# Side-chain swaps in a minibinder against regucalcin

The target is regucalcin from *Cherax quadricarinatus*.

Target sequence: MPDGMTIDIDGNLWVACFFGRQVICVDPKEAKVIRKIAIPSKNVTSVCWGGKDYSTLYVTSGALMTTPEERAAYPSSGGTFAVTGLGTKGTPPVNYKVNLDKLK

Starting binder: ARIYLLDGDGGARPVEVPSEDDEDEFRVARLFERAVRAFLAGGRPEERARFFVDVRNRVLDRTSDPEDRAILARVFAQIYRRLLRYFRSQ

Co-folded model of the target and the binder:
Amino acid sequence: MPDGMTIDIDGNLWVACFFGRQVICVDPKEAKVIRKIAIPSKNVTSVCWGGKDYSTLYVTSGALMTTPEERAAYPSSGGTFAVTGLGTKGTPPVNYKVNLDKLK
Amino acid sequence: ARIYLLDGDGGARPVEVPSEDDEDEFRVARLFERAVRAFLAGGRPEERARFFVDVRNRVLDRTSDPEDRAILARVFAQIYRRLLRYFRSQ
């Protein structure tokens, strides 16, 4: 199932900003946005980690609720994107990382 | 960071992001930021829920197309569920 939010190994939250053309990274302890990654699609719908060592952030987008003008401006709307070079990564789908004291 | 558009056959091509300095187009992104930050700043569980729901409702109320509203409602529900799961593990 696509998910609007995922977590990296540093405990930071990565959130799909629907209608916002971006994914944001949030430090949950400070409640601060510490990164924004622009995505060339209006409707950013889900994020998940994958690829080698789970270091690639896969981002899905939707073409629903877009006008022809918006599709001309963002021709990749509805596409799936891979974002690399983030300097962080996710974890495998096993939950052993959730038992770390940082996450309680 | 590098961004690639995936095709359905395992291929990927790099993409450039068009100009994104349109304030109207970033207004909704800021509402999502506010919702997540409001949840994280609430302190108590009921405050977190209330803050998040208030922002969600503002976004849904500004969305007249019923299909758009249904998609937004699912996105907000997924984000909310993940935030709850995160704080239960604290």

All structures here are predicted, and every verdict on binding is computed from them rather than measured.

## 1. Positions 5, 28 and 32

The first mutant swaps the binder's Leu5 to Asn, Val28 to Ile and Phe32 to Leu. Predicted binding is unchanged, so the starting design remains the template, the best design so far. Asn5 gives up touching the target's Gly79 but hydrogen-bonds to its Ser76. Ile28 still meets target Phe19, while Leu32 keeps Cys17 and loses Phe18. Gains and losses may cancel.

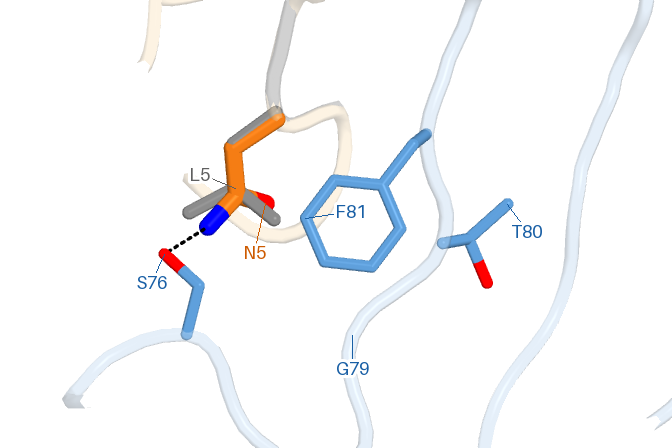
Binder Leu5 to Asn beside target Ser76, Gly79, Thr80 and Phe81, with the old side chain gray, the new orange and the target blue. Only one of the repeated predictions is pictured each time, with dashes for its possible hydrogen bonds; the text goes by what most predictions agree on, which may be fewer bonds.

## 2. Positions 4, 83 and 86

With Tyr4 to Phe, Leu83 to Ile and Tyr86 to Val, the mutant comes out behind in the prediction. It has no reliable placement, so its contacts cannot be read. In the template, Tyr4 pairs its backbone with target Ala82, Leu83 rests against target Met5, and Tyr86 grazes target Ile7 and Leu13. No single swap can be blamed.

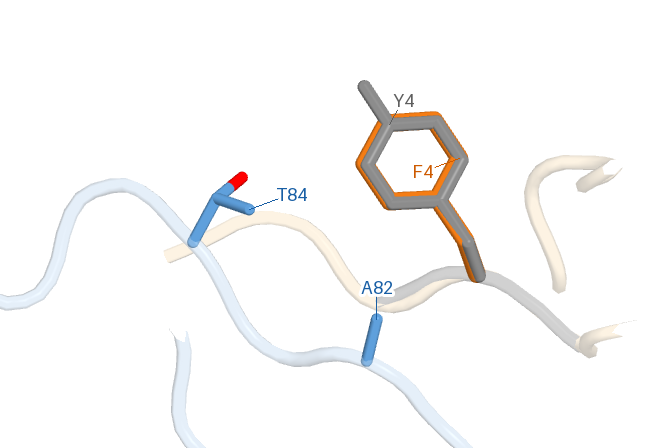
Binder Tyr4 to Phe near target Ala82 and Thr84.

## 3. Positions 32, 68 and 72

Phe32 to Leu, Asp68 to Trp and Leu72 to Trp leave the modelled interaction about as strong as before. Both tryptophans, on the binder's third helix, reach target Phe19, and Trp68 also meets Met65. Leu32 again loses target Phe18, perhaps offsetting the added hydrophobic contact.

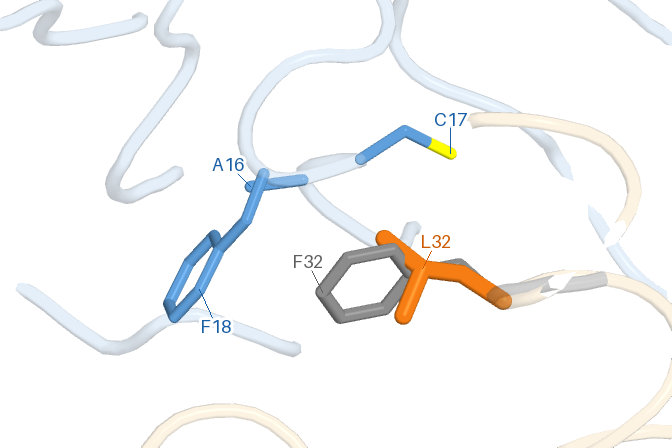
Binder Phe32 to Leu near target Ala16, Cys17 and Phe18.

## 4. Positions 29, 32 and 71

This mutant combines Ala29 to Leu, Phe32 to Ile and Ile71 to Ala. Predicted binding is reduced, and the docking is uncertain. All three original residues touch the target loop holding Cys17 and Phe18. Crowding at 29 or lost packing at 32 and 71 could be responsible.

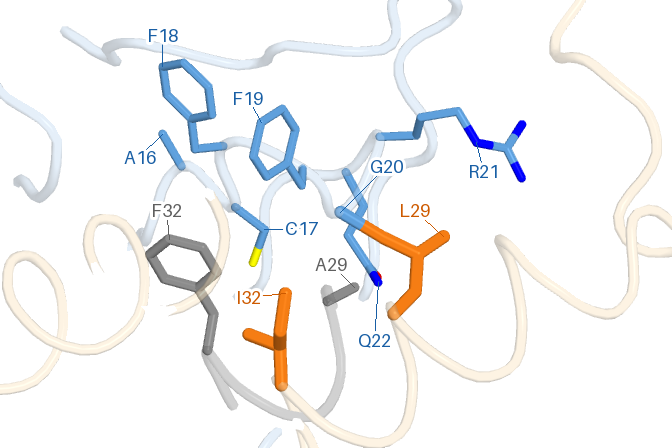
Binder Ala29 to Leu and Phe32 to Ile along target Ala16 through Gln22.

## 5. Positions 4, 25 and 75

Swapping Tyr4 to Phe, Glu25 to Ala and Val75 to Arg puts the mutant ahead in the prediction, and it becomes the template. Phe4 keeps the backbone hydrogen bond to target Ala82. Ala25 forfeits a salt bridge with target Arg21 but nestles against Gly20, while the longer Arg75 retains target Phe18 and reaches Thr45. Binder Ser19 and Asp22 gain hydrogen bonds to target Arg21 and Tyr74, respectively. The credit cannot be divided among the swaps.

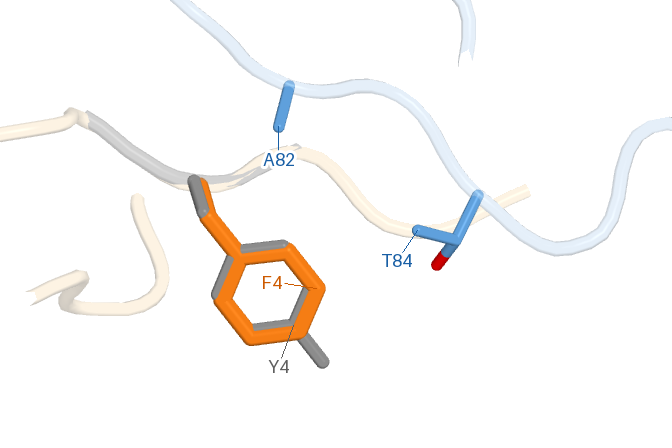
Binder Tyr4 to Phe beside target Ala82 and Thr84.

## 6. Position 32

Phe32 to Arg alone makes the modelled interaction much weaker, and no dependable arrangement emerges. The ring, on the binder's first helix, lay against target Cys17 and Phe18, a nonpolar patch that probably accommodates a charge poorly.

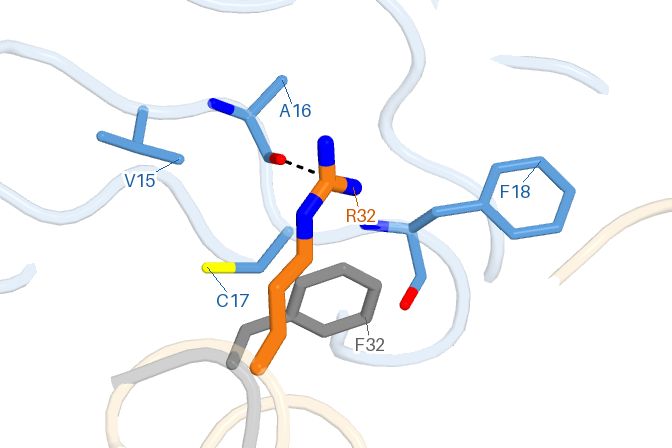
Binder Phe32 to Arg near target Val15 through Phe18.

## 7. Position 82

Predicted binding is reduced when Arg82 is swapped to Val. Valine still touches target Asp3 and Met5 but cannot form the salt bridge with Asp3. Binder Arg81 takes up that pairing, apparently without making good the loss, and contacts with target Val15 and Val26 also disappear.

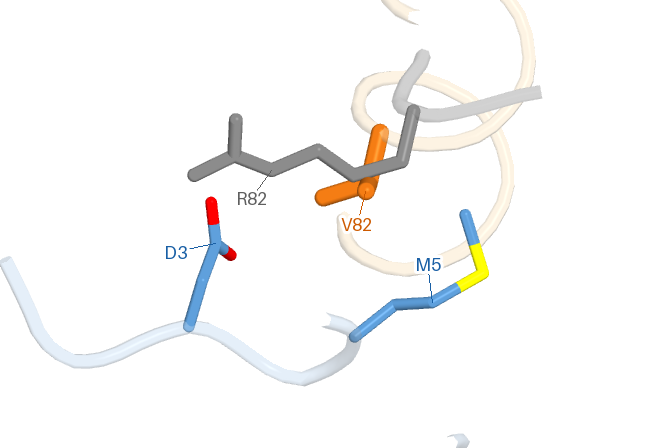
Binder Arg82 to Val beside target Asp3 and Met5.

## 8. Position 25

The Ala25 to Val mutant falls behind in the prediction. Valine touches the same target residues, Gly20 and Arg21, but binder Asp22 loses its hydrogen bond to target Tyr74, and binder Phe26 leaves target Gln22. The branched side chain may nudge its neighbours out of place.

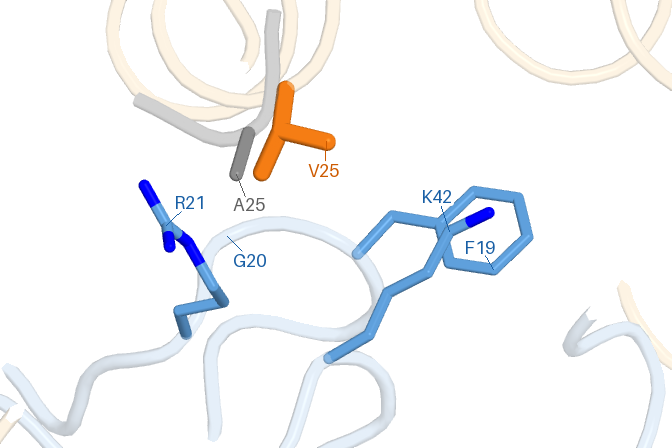
Binder Ala25 to Val near target Phe19, Gly20, Arg21 and Lys42.

## 9. Positions 2, 22 and 83

Arg2 to Gln, Asp22 to Trp and Leu83 to Gln sharply reduce predicted binding, leaving the binder's position in doubt. Tryptophan cannot reproduce Asp22's salt bridge with target Arg21, and Gln83 brings a polar group to where leucine met target Met5. Either could matter, as could the swap at 2, whose backbone bonded to target Thr84.

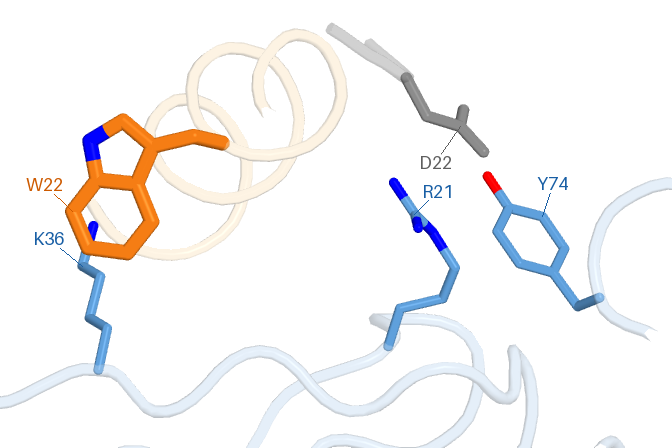
Binder Asp22 to Trp, with the mutant laid onto the template's pose, near target Arg21, Lys36 and Tyr74.

## 10. Positions 13, 25 and 29

The modelled interaction gets weaker with Arg13 to Glu, Ala25 to Leu and Ala29 to Glu. Position 13 scarcely contacted the target. Glu29 gains a salt bridge with target Lys36 but leaves Cys17 and Gly20. The binder shifts, losing hydrogen bonds to target Arg21 and Tyr74, which suggests that the enlarged helix face fits less well.

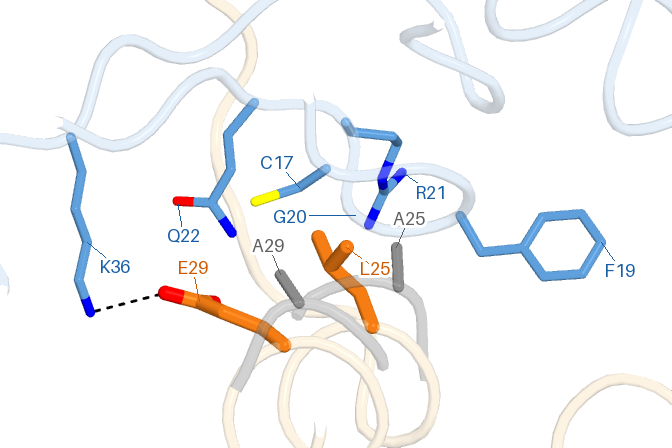
Binder Ala29 to Glu and Ala25 to Leu near target Cys17, Phe19 through Gln22, and Lys36.

## 11. Positions 26, 33 and 67

After Phe26 to Tyr, Glu33 to Arg and Glu67 to Leu, the mutant draws level with the template in the prediction. Arg33 replaces a salt bridge to target Lys36 with a like-charge encounter, perhaps compensated by a hydrogen bond to Gln22 and contact with Ile24. Tyr26 moves from target Gln22 to Arg21, and Leu67 lets go of target Met65.

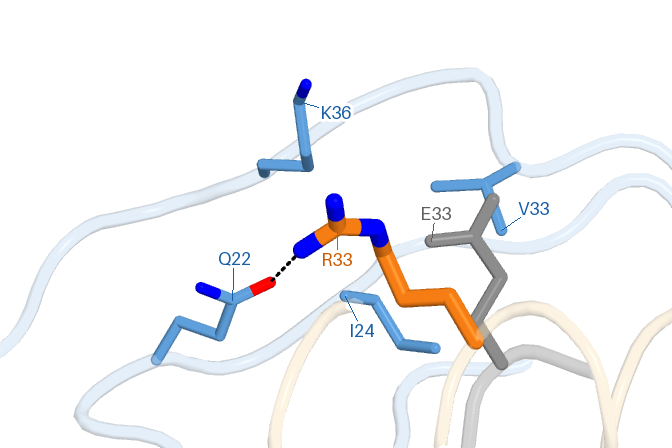
Binder Glu33 to Arg among target Gln22, Ile24, Val33 and Lys36.

## 12. Positions 3, 19 and 25

A mutant carrying Ile3 to Met, Ser19 to Asp and Ala25 to Val comes out behind in the prediction. Met3 extends to target Ile39 and Pro40, but Asp19 loses the hydrogen bond to target Arg21, and binder Phe32 slips off target Phe18. Val25 was unfavorable alone and may account for the decline.

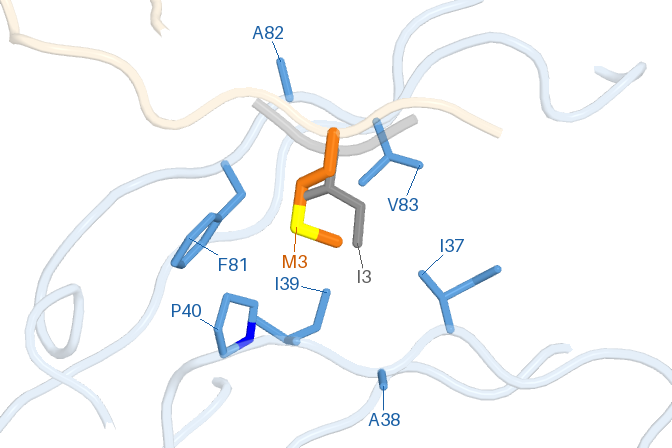
Binder Ile3 to Met near target Ile37 through Pro40 and Phe81 through Val83.

## 13. Positions 6, 78 and 79

Leu6 to Asp, Gln78 to Ala and Ile79 to Trp make no clear difference to predicted binding. Asp6 loses target Tyr58 and Ala82 yet keeps its backbone hydrogen bond to Thr80. Neither Ala78 nor Trp79 holds a consistent contact. The binder shifts, and new contacts between its first helix and target Val15, Cys17 and Gln22 may compensate.

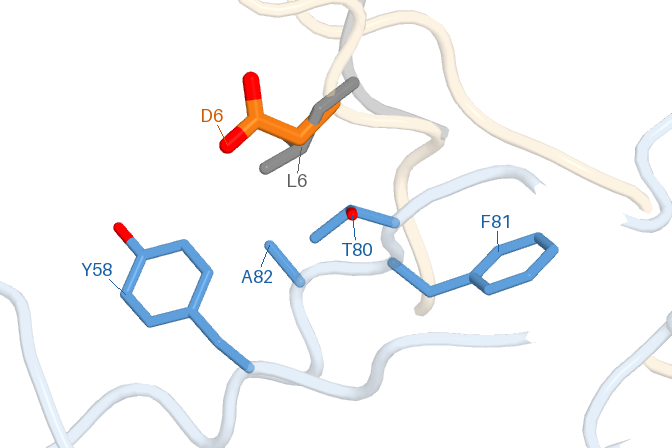
Binder Leu6 to Asp near target Tyr58, Thr80, Phe81 and Ala82.

## 14. Position 68

With Asp68 to Gln alone, the modelled interaction gets much stronger, and this mutant becomes the template. Gln68 stays against target Phe19 but leaves Met65. Binder Ile71 now reaches Phe19 too, Arg75 hydrogen-bonds to the backbone of target Thr45, and Phe4 touches target Thr84, although hydrogen bonds to Arg21 and Tyr74 are lost.

Removing a charge beside an aromatic ring plausibly helps. Yet the uncharged Trp68 brought no gain in its earlier combination, and the contacts do not fully explain so large an effect.

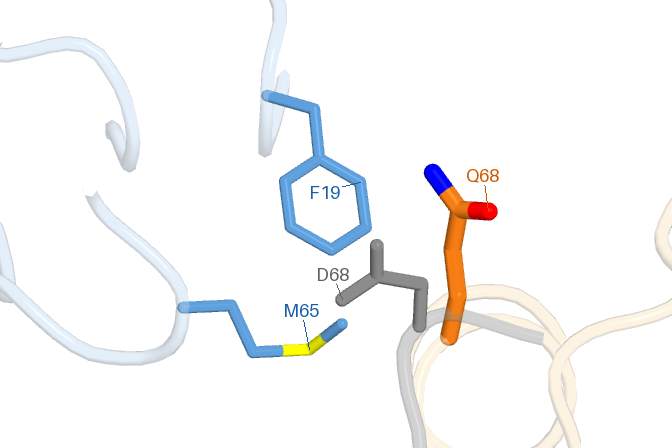
Binder Asp68 to Gln beside target Phe19 and Met65.

## 15. Position 32

On the new template, Phe32 to Arg puts the mutant far behind in the prediction. Arginine hydrogen-bonds to the backbone of target Ala16 but abandons the ring's contacts with Val15, Cys17 and Phe18. That polar bond seems a poor exchange for hydrophobic packing.

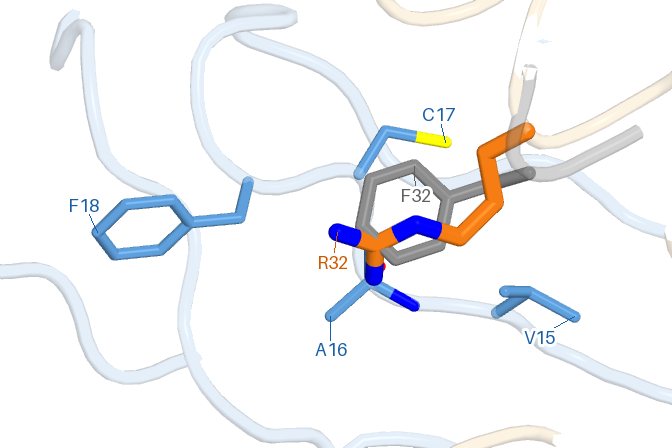
Binder Phe32 to Arg beside target Val15, Ala16, Cys17 and Phe18.

## 16. Position 40

Swapping Leu40 to Val greatly reduces predicted binding. Leucine, on the first helix, lies against target Pro28 and Ala31, whereas the shorter valine only brushes Pro28 and Lys29. Binder Phe87 also loses Pro28, and Ile79 loses target Met5, so leucine's reach may help seat both helices.

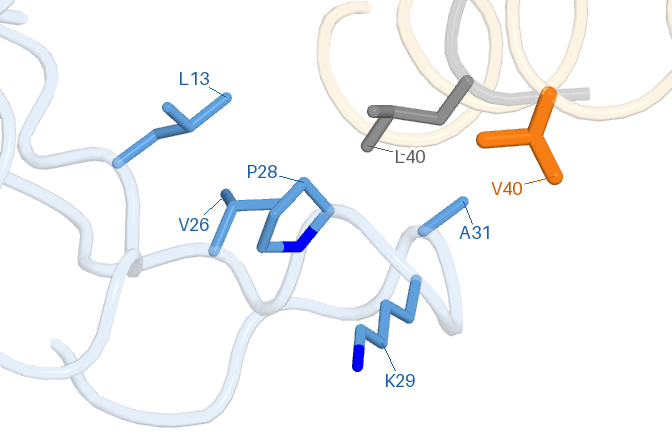
Binder Leu40 to Val near target Leu13, Val26, Pro28, Lys29 and Ala31.

## 17. Positions 1, 2 and 86

Ala1 to Asn, Arg2 to Phe and Tyr86 to Met leave the modelled interaction far weaker. The first two residues disengage, and the backbone hydrogen bond to target Thr84 goes with them. Met86 keeps target Met5 and Ile7 but loses Thr6. Disrupted strand pairing is a plausible cause, though the swaps are not separated.

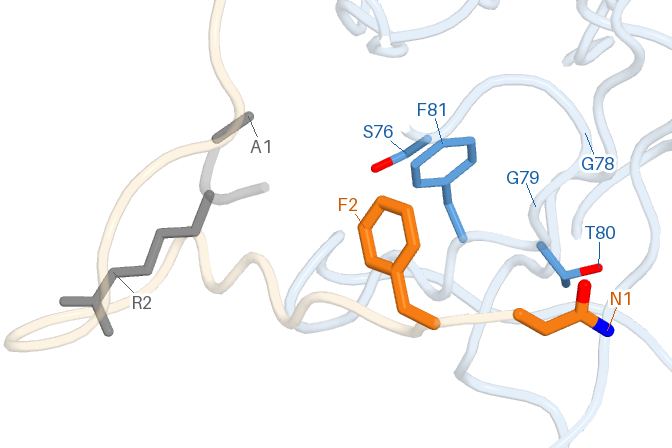
Binder Ala1 to Asn and Arg2 to Phe, with the old binder laid onto the new pose, near target Ser76 and Gly78 through Phe81.

## What the target wants from a binder

The best design is mutant 14, which carries Tyr4 to Phe, Glu25 to Ala, Asp68 to Gln and Val75 to Arg. It comes out far ahead of the start in the prediction, with a confidently modelled interface.

Final binder: ARIFLLDGDGGARPVEVPSEDDEDAFRVARLFERAVRAFLAGGRPEERARFFVDVRNRVLDRTSDPEQRAILARRFAQIYRRLLRYFRSQ

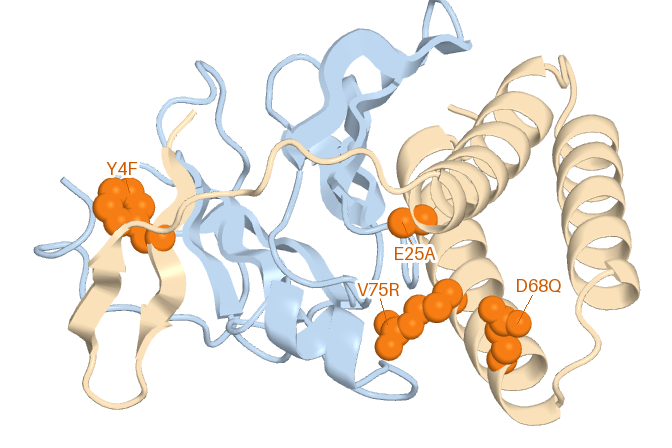
The final complex, with the target pale blue, the binder pale orange and side chains that differ from the start as orange spheres.

The predictions favor a first strand whose backbone at binder positions 2, 4 and 6 pairs with target Thr84, Ala82 and Thr80. Side chains at 5 and 6 appear more forgiving.

On the first helix, they favor a hydrophobic residue at 32 against target Val15, Cys17 and Phe18, preferably Phe, although Leu is tolerated in combinations. Position 40 needs leucine's reach toward target Pro28, and alanine suits 25 and probably 29.

On the third helix, they favor neutral Gln68 beside target Phe19 and Arg82 paired with target Asp3. Arg75 against target Phe18 and Thr45, and Leu83 and Tyr86 against target Met5, are worth keeping, though none was tested alone.

The swaps to avoid, by these predictions, are arginine at 32, valine at 25, 40 or 82, a return to aspartate at 68, and probably any that loosen the strand pairing.